# Shaping an antibody against a DUF3349 protein

The starting design is an antibody Fv whose heavy chain (HC) and light chain (LC) both rest on a DUF3349 domain-containing protein from Pseudomonadaceae.

Target sequence: MTTPAELHESLLDTFNMLNKAYPDGINERDYFPILALLYEFFSDRNLANLISNITKKDPDLVLNDIYASVSTKKPSDTEIQSIKTHLNKYDFSSICTDD

Starting design: VH: QVQLVQSGAEVKKPGASVKVSCKASGYTFTNSEISWVRQAPGQGLEWMGVIYHGGDTLYAQKLQGRVTMTTDTSTSTAYMELRSLRSDDTAVYYCARQPSKGLVVWGQGTTVTVSS VL: DIQMTQSPSSLSASVGDRVTITCRASEDVYLSLSWYQQKPGKAPKLLIYAASVLQTGVPSRFSGSGSGTDFTLTISSLQPEDFATYYCQQSLSYDTFGQGTKLEIK

The predicted pose of the binder on its target:
Amino acid sequence: MTTPAELHESLLDTFNMLNKAYPDGINERDYFPILALLYEFFSDRNLANLISNITKKDPDLVLNDIYASVSTKKPSDTEIQSIKTHLNKYDFSSICTDD
Amino acid sequence: QVQLVQSGAEVKKPGASVKVSCKASGYTFTNSEISWVRQAPGQGLEWMGVIYHGGDTLYAQKLQGRVTMTTDTSTSTAYMELRSLRSDDTAVYYCARQPSKGLVVWGQGTTVTVSS
Amino acid sequence: DIQMTQSPSSLSASVGDRVTITCRASEDVYLSLSWYQQKPGKAPKLLIYAASVLQTGVPSRFSGSGSGTDFTLTISSLQPEDFATYYCQQSLSYDTFGQGTKLEIK
């Protein structure tokens, strides 16, 4: 099992937001919707490192889950919107912005 | 909107070094990495390596020890330096950004010719 | 290093044909595979990422399939503008490219 890389400082705000939104860890229902939502804002490698640091999963396995979240395990738009609504309670739209 | 503009063509002798620049605009430099890919005349694409914000790098094994990738965040510019040039380093050198969900922005390419 | 082998190396086809290009990885790359199109004198253009997801703006005649070690790019009805060289790339480890497939229009 590969250990997660040290978290880059540019990811810390998102890391802290996710820990506040999921203080007991990301649950099974929300995992793929979170990946699908966040993949719009981060490179695949940055997102894999972020989620690996939260879940303690092998970053290579997280990378594959990210790709699955937009293909073979793609959540519905309703599921993704539900996650966005939840995360907005923790400043998601202020933290994760398009440039 | 997102653009990568590379430095101009270079002609070098064997044993010299080359440093290619890649200036980014229209995105937050900290949200993505810059990859470098080269292509020798008539040949396929060869991945050279990647640099993350903060300076972490990963280089192709065949180039380890000869390549250095850096960034200057104040100018939003990435650099690739290849040392101890050989004639088989003659290629077009590309920088590319791997943004989320398959937005891939490539620089226009920099031709490097290594000849005696 | 993970080796990526494309087949065929070159191919001639007529407008309207269905074209299939394959890519084989030397070890499991899961879904970490992309397809690129490159025209002479131009930088590559991303067609497909995550093995099967079409990049925005890419015509729907392009499709990708596969996982693990065997991957396929399909053009369902070849158009004159599809004359190009096609590359697969794994992005699991060290981002290796296939050697390319040159597609010529008869």

Numbering runs sequentially along each chain. Residues marked HC or LC belong to the antibody, and all others to the target. The HC loops lie over Tyr39, Glu40, Ser43 and Arg45 and reach Asp99. The LC covers the stretch from Asp60 to Ser71, clustering around Tyr67, while LC Asp95 forms a salt bridge with Arg45.

Every structure and change in binding here is computed, not measured. Each design is compared with the current lead, initially the starting design.

## CDR-H2 and the light-chain face

HC Tyr52 lies against Arg45, and LC Tyr30 against Asn64. With HC Tyr52→Ala/LC Tyr30→Trp, would the antibody be predicted to hold the target more firmly?

No, less firmly, and the model cannot place it reliably. Lost surface at one site or added bulk at the other could be responsible.

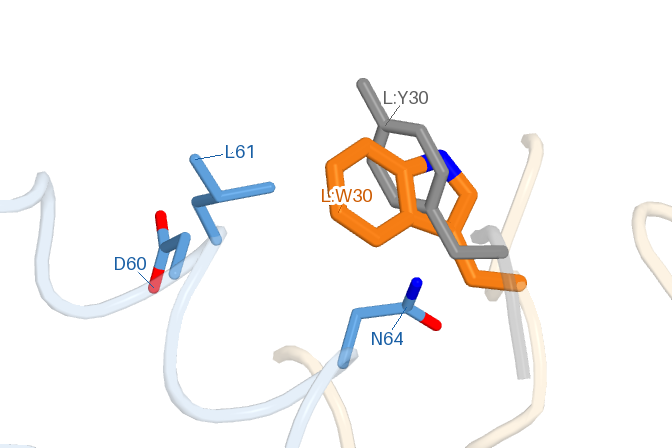
LC Tyr30→Trp near Asp60, Leu61 and Asn64, with the old side chain gray, the new one orange and target residues blue. These views use one predicted model apiece and draw its polar contacts as dashes; the text counts only contacts that most of the models share.

Judge HC Tyr52→Val alone, which also removes the ring beside Arg45: does predicted binding drop?

No, it holds steady, and the lead is unchanged. The valine only grazes Asn46, but HC Glu33 gains a salt bridge with Arg45, LC Tyr30 meets Leu61 and LC Tyr49 meets Tyr39. These contacts may make up for the missing ring.

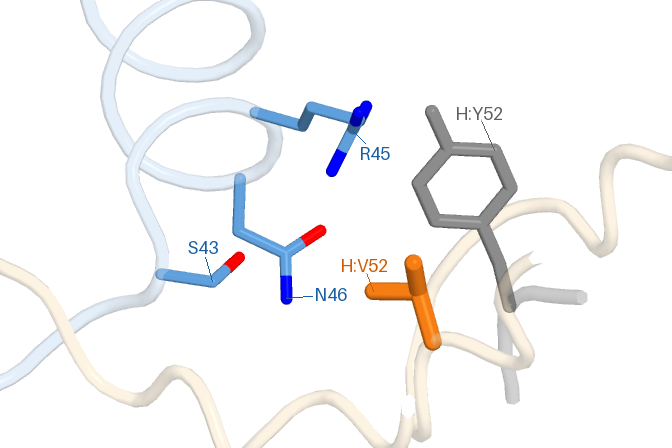
HC Tyr52→Val with Ser43, Arg45 and Asn46.

Suppose LC Ala50→Met replaces the methyl group resting on Tyr67. Would that be a predicted upgrade?

No, a large downgrade, with no dependable binding position. Alanine probably fills a space too shallow for methionine.

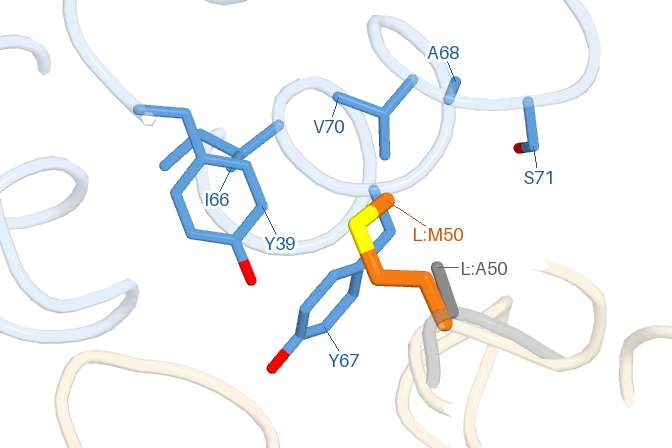
LC Ala50→Met laid onto the lead's pose, near Tyr39, Tyr67 and Val70.

LC Ser32 also sits against Tyr67, and LC Val53 covers Val70 and Ser71. Would LC Ser32→Pro/LC Val53→Trp give a firmer modelled grip?

No, a far weaker one, and the docking becomes uncertain. Proline may distort its loop or tryptophan may crowd the helix, but their effects cannot be separated.

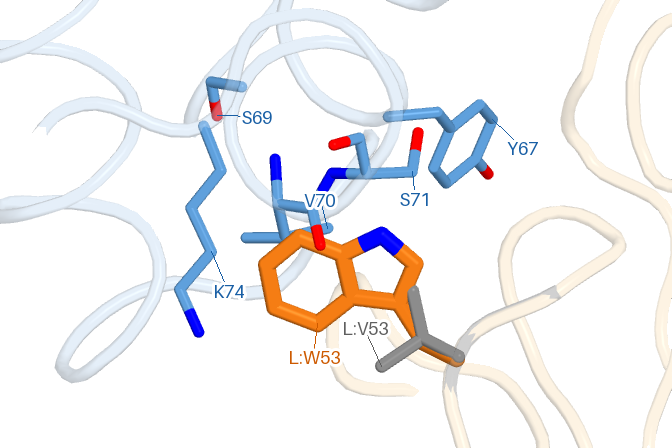
LC Val53→Trp laid onto the lead's pose, near Tyr67, Val70 and Ser71.

HC Tyr52 contacts Arg45, while LC Leu31 lies on Tyr67 and Ala68 and hydrogen-bonds to Asn64 through its backbone. Does computed binding drop with HC Tyr52→Phe/LC Leu31→Phe?

Yes, steeply, and no convincing complex emerges. Since HC position 52 tolerates valine, a poor fit for the ring at LC position 31 is plausible, though unproven.

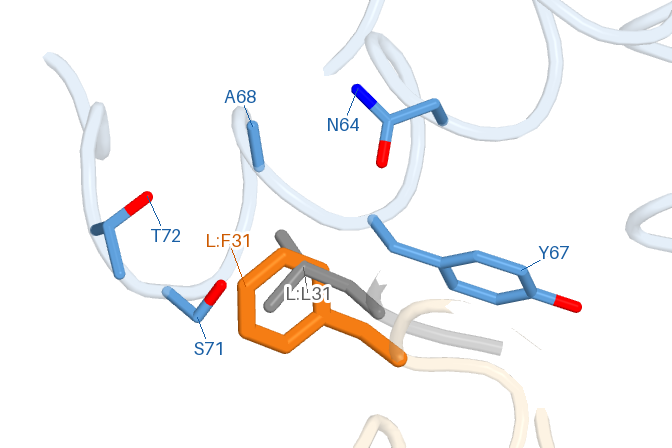
LC Leu31→Phe with Asn64, Tyr67 and Ala68.

## The rim and the space between the chains

HC His53 has no consistent partner on the target. Would HC His53→Asn be an upgrade for predicted binding?

Yes, and it becomes the current lead. The asparagine rests on His8, bonds to it through its own backbone and hydrogen-bonds to Ser10. HC Tyr52 and HC Lys101 gain hydrogen bonds to the backbones of Thr2 and Tyr39, respectively, although HC Ser100 stops packing against Tyr39. A compact amide that both donates and accepts hydrogen bonds seems to suit this polar rim.

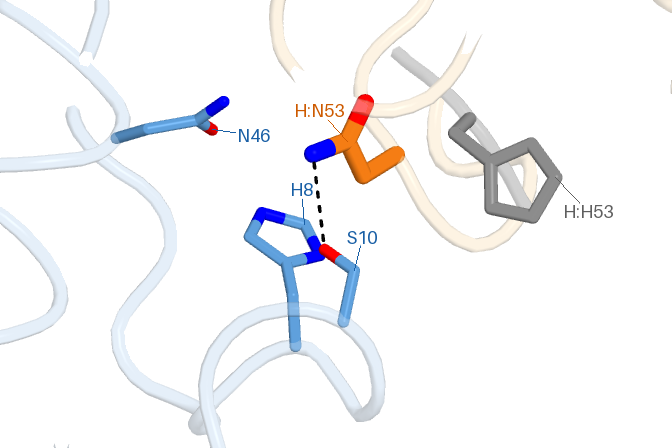
HC His53→Asn with His8, Ser10 and Asn46.

LC Tyr49, a framework residue, only brushes Tyr39 and Val70. Is the antibody expected to hold on more firmly with LC Tyr49→Thr?

No, much less firmly, and its placement is unreliable. Such light contacts do not explain the loss. The ring may support the neighboring loops.

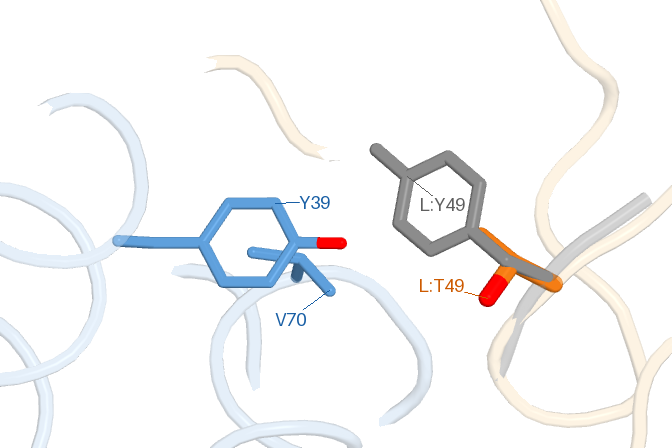
LC Tyr49→Thr with Tyr39 and Val70.

HC Glu33 hydrogen-bonds to Ser43 and lies against Arg45, close to the like-charged Asp44. LC Tyr94 makes no lasting contact. Judge HC Glu33→Tyr/LC Tyr94→Glu: does modelled binding drop?

Yes, sharply, leaving no trustworthy pose. Replacing an acid beside Arg45 with a bulky ring could be costly, but the new LC glutamate may also contribute.

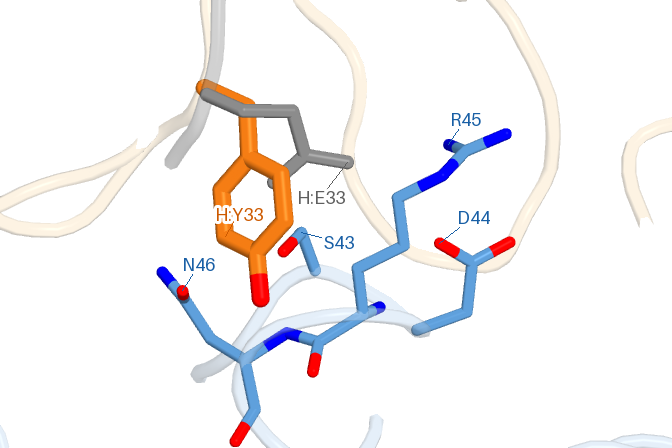
HC Glu33→Tyr laid onto the lead's pose, near Ser43, Asp44 and Arg45.

Suppose LC Ser32→Phe/LC Tyr94→Lys replaces the serine against Tyr67 and that same unengaged tyrosine. Is this a predicted upgrade?

No, a severe downgrade, and the model finds no settled arrangement. Phenylalanine may crowd Tyr67, or lysine may bring an unwelcome positive charge toward Arg45.

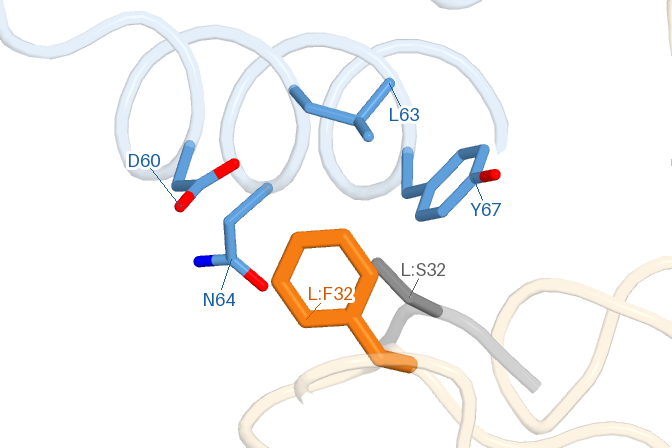
LC Ser32→Phe with Leu63, Asn64 and Tyr67.

## Around Asp44, Arg45 and Tyr67

LC Ser91 hydrogen-bonds to Tyr67 and, through its backbone, to Arg45. Would LC Ser91→Arg make the predicted hold firmer?

Yes, and this design takes over as the current lead. Arginine keeps the backbone bond and forms a salt bridge with Asp44. That pairing apparently outweighs its closeness to the positive Arg45 and the lost bond to Tyr67. The gain also survives the loss of hydrogen bonds from HC Tyr52 to Thr2 and from HC Asn53 to His8 and Ser10.

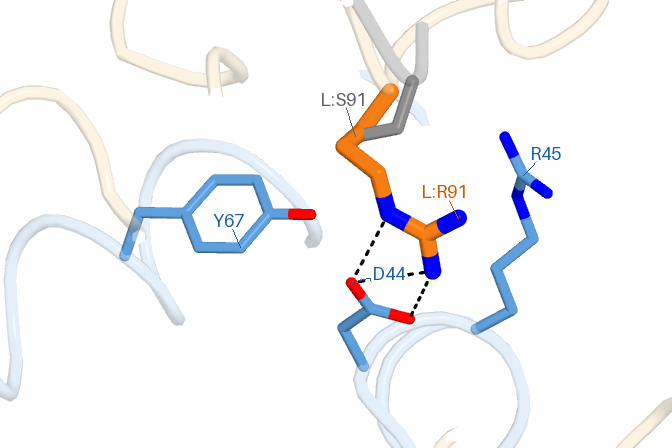
LC Ser91→Arg with Asp44, Arg45 and Tyr67.

HC Val50 makes no regular contact with the target. Does computed binding drop with HC Val50→Tyr?

No, it stays about level, so the lead stands. The tyrosine lies against Arg45 and hydrogen-bonds to it. HC Glu33 trades its bond to Ser43 for a salt bridge with Arg45, HC Arg97 pairs with Asp99, and LC Tyr49 meets Tyr39. The added contacts do not explain why there is no net gain.

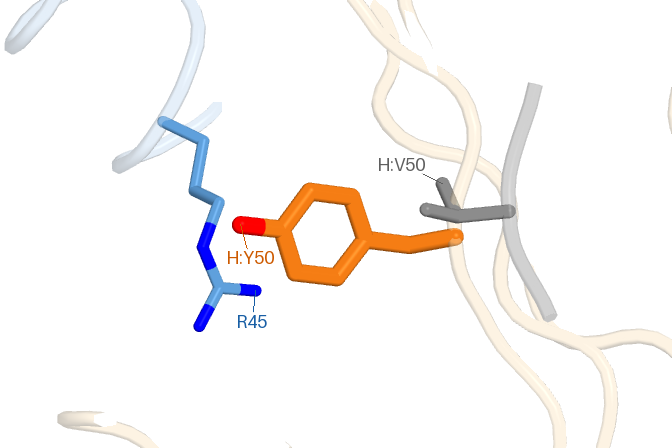
HC Val50→Tyr with Arg45.

LC Leu31 covers Tyr67 and Ala68, with its backbone bonded to Asn64. Would LC Leu31→Glu be an upgrade in the model?

No, a major downgrade. Glutamate merely skims Asn64, Tyr67, Ser71 and Thr72, and the backbone bond is gone. A charged group is probably a poor substitute for leucine on this largely nonpolar patch.

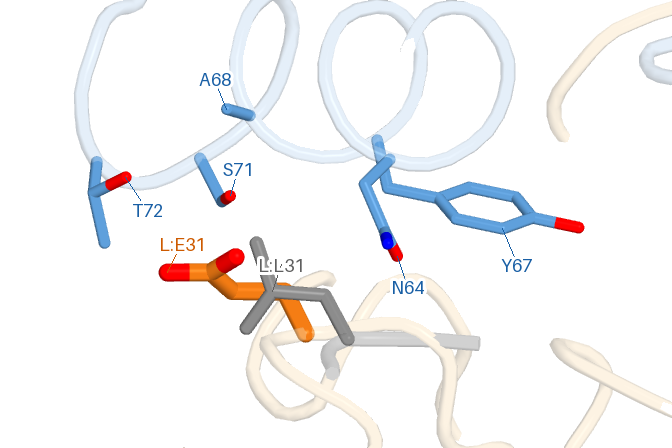
LC Leu31→Glu with Asn64, Tyr67, Ala68 and Ser71.

Neither HC Val50 nor LC Tyr94 steadily touches the target. With HC Val50→Tyr/LC Tyr94→Gly, is a firmer hold predicted?

Yes, and both substitutions enter the current lead. HC Tyr50 again packs against and bonds to Arg45, and the backbone of LC Gly94 now bonds to it too. HC Glu33 forms a salt bridge with Arg45, HC Tyr52 meets Asn49, and HC Asn53 bonds to the Glu6 backbone. Since HC Tyr50 alone makes little difference, glycine appears to tip the balance, perhaps by freeing space or letting the loop turn. It is not tested without HC Tyr50.

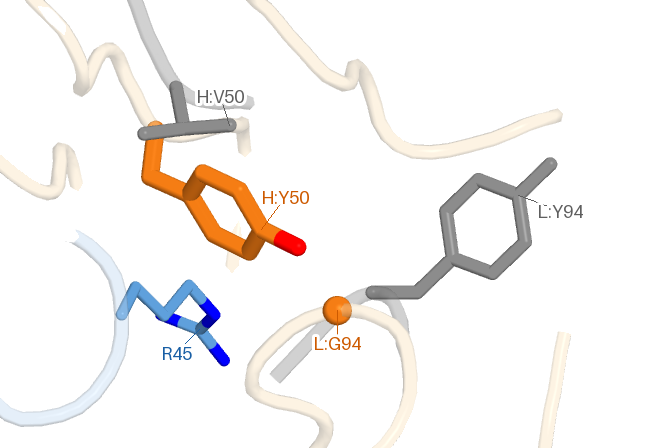
HC Val50→Tyr/LC Tyr94→Gly with Arg45.

## CDR-H2 and CDR-H3

HC Gly54 just grazes His8. Judge HC Gly54→Thr: does predicted binding drop?

No, it holds steady, and the lead keeps its glycine. Threonine settles against His8, and LC Leu31 packs against Asn64. However, HC Tyr52 leaves Asn49, and HC Asn53 loses its bonds to the Glu6 and His8 backbones. The gains and losses seem to cancel.

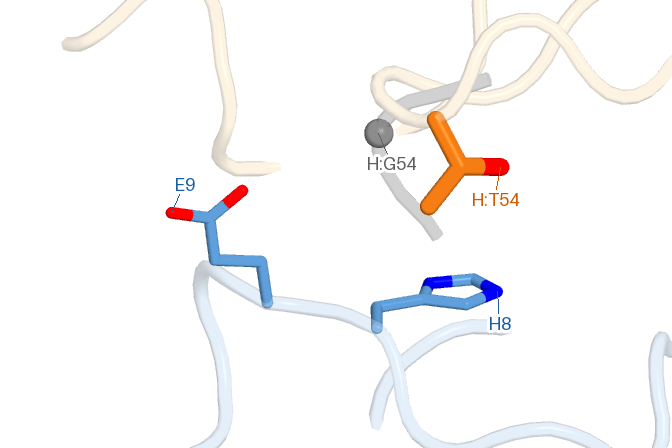
HC Gly54→Thr with His8 and Glu9.

HC Tyr50 rests on and bonds to Arg45, while HC Gly102 lightly touches Tyr39. Suppose they change to give HC Tyr50→Trp/HC Gly102→Tyr. Is that a computed upgrade?

No, a downgrade. Tryptophan keeps the packing on Arg45 but not the hydrogen bond, while HC Tyr102 contacts and bonds to Glu40. HC Tyr52 exchanges Asn49 for a bond to the Arg45 backbone, LC Tyr49 meets Tyr39, and HC Asn53 releases the Glu6 and His8 backbones. Either larger ring might be shifting the fit.

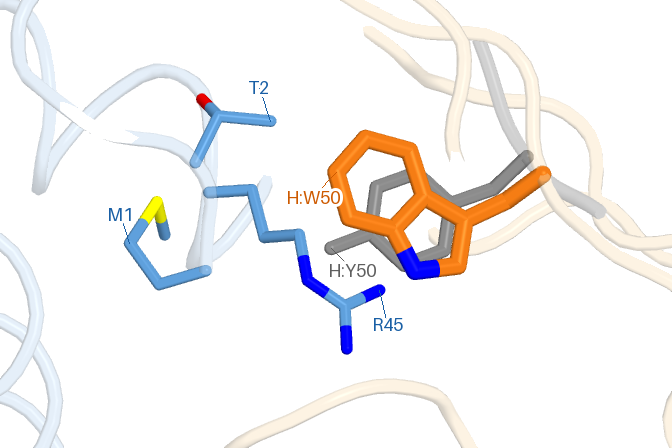
HC Tyr50→Trp with Met1, Thr2 and Arg45.

## The light chain against Tyr67

LC Ala50 sits against Tyr67. Would LC Ala50→Val be expected to hold the target more firmly?

No, far less firmly. Valine touches both Tyr67 and Val70, and HC Glu33 no longer crowds Asp44, but LC Leu31 loses its bond to Asn64 and its contact with Ala68. As with methionine, extra bulk probably pushes the LC out of position.

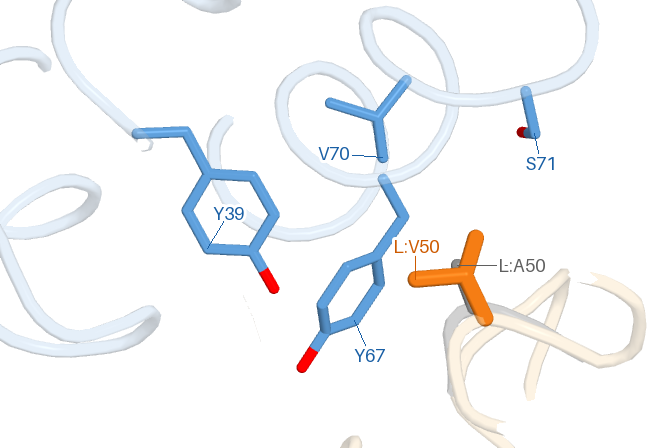
LC Ala50→Val with Tyr39, Tyr67 and Val70.

LC Ser32 borders the same Tyr67 ring. Does modelled binding drop with LC Ser32→Phe on its own?

Yes, heavily. Phenylalanine reaches Leu63, Asn64 and Tyr67, yet HC Tyr52 and HC Asn53 lose Asn49, and HC Arg97 loses its salt bridge with Asp99. The ring may act as a wedge, gaining local contact while disturbing the other chain.

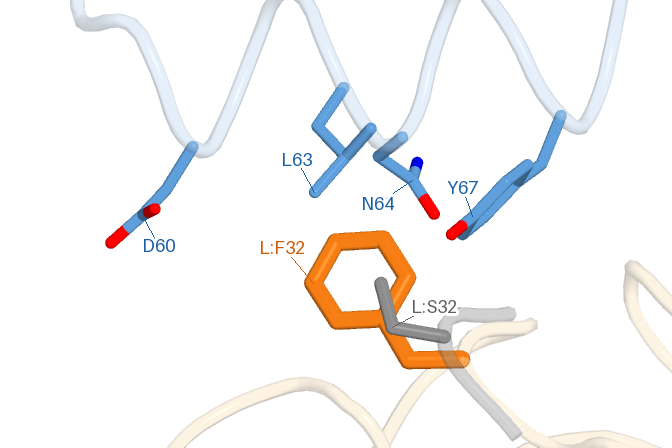
LC Ser32→Phe with Asp60, Leu63, Asn64 and Tyr67.

Suppose LC Ser32→Asn/LC Ala50→Ile replaces both of these small neighbors of Tyr67. Would that be a predicted upgrade?

No, a large downgrade, with no reliable docking. Neither substitution is isolated, but the result fits the earlier signs of limited room at both positions.

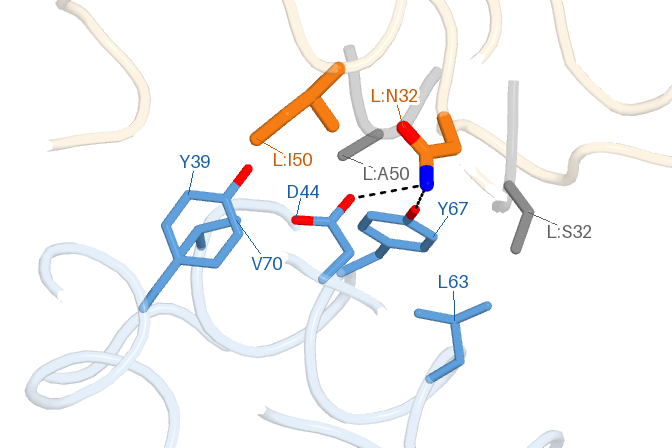
LC Ser32→Asn/LC Ala50→Ile with Tyr39, Leu63, Tyr67 and Val70.

## What this target wants

The best design carries HC Val50→Tyr/HC His53→Asn/LC Ser91→Arg/LC Tyr94→Gly. It is predicted to bind far better than the start, with a confidently modelled interface.

Final design: VH: QVQLVQSGAEVKKPGASVKVSCKASGYTFTNSEISWVRQAPGQGLEWMGYIYNGGDTLYAQKLQGRVTMTTDTSTSTAYMELRSLRSDDTAVYYCARQPSKGLVVWGQGTTVTVSS VL: DIQMTQSPSSLSASVGDRVTITCRASEDVYLSLSWYQQKPGKAPKLLIYAASVLQTGVPSRFSGSGSGTDFTLTISSLQPEDFATYYCQQRLSGDTFGQGTKLEIK

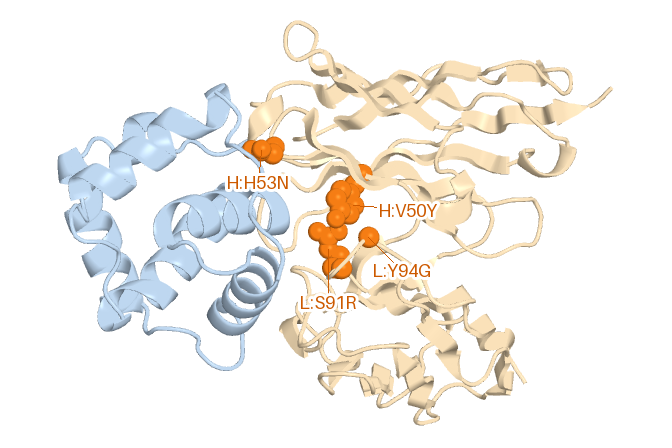
The whole final complex, with the target pale blue, the antibody pale orange and the side chains that differ from the start as orange spheres.

The predictions favor surrounding Arg45 with complementary groups: acids at HC Glu33 and LC Asp95, a ring with a hydroxyl at HC Tyr50, and backbone hydrogen bonds from LC Arg91 and LC Gly94. The target's acids call for positive partners, with LC Arg91 meeting Asp44, HC Lys101 meeting Glu40 and HC Arg97 meeting Asp99.

At the rim, they favor a small polar residue such as HC Asn53, which finally bonds to Glu6, His8, Asn46 and Asn49, although its partners shift between designs. HC Tyr52 and HC Gly54 each tolerate a substitution without benefit.

Around Tyr67, they favor keeping LC Ser32 and LC Ala50 small, leucine at LC position 31 and the framework ring of LC Tyr49. The changes to avoid are added bulk against Tyr67 and an acid in place of LC Leu31, since even a side chain that touches more of the target can weaken predicted binding.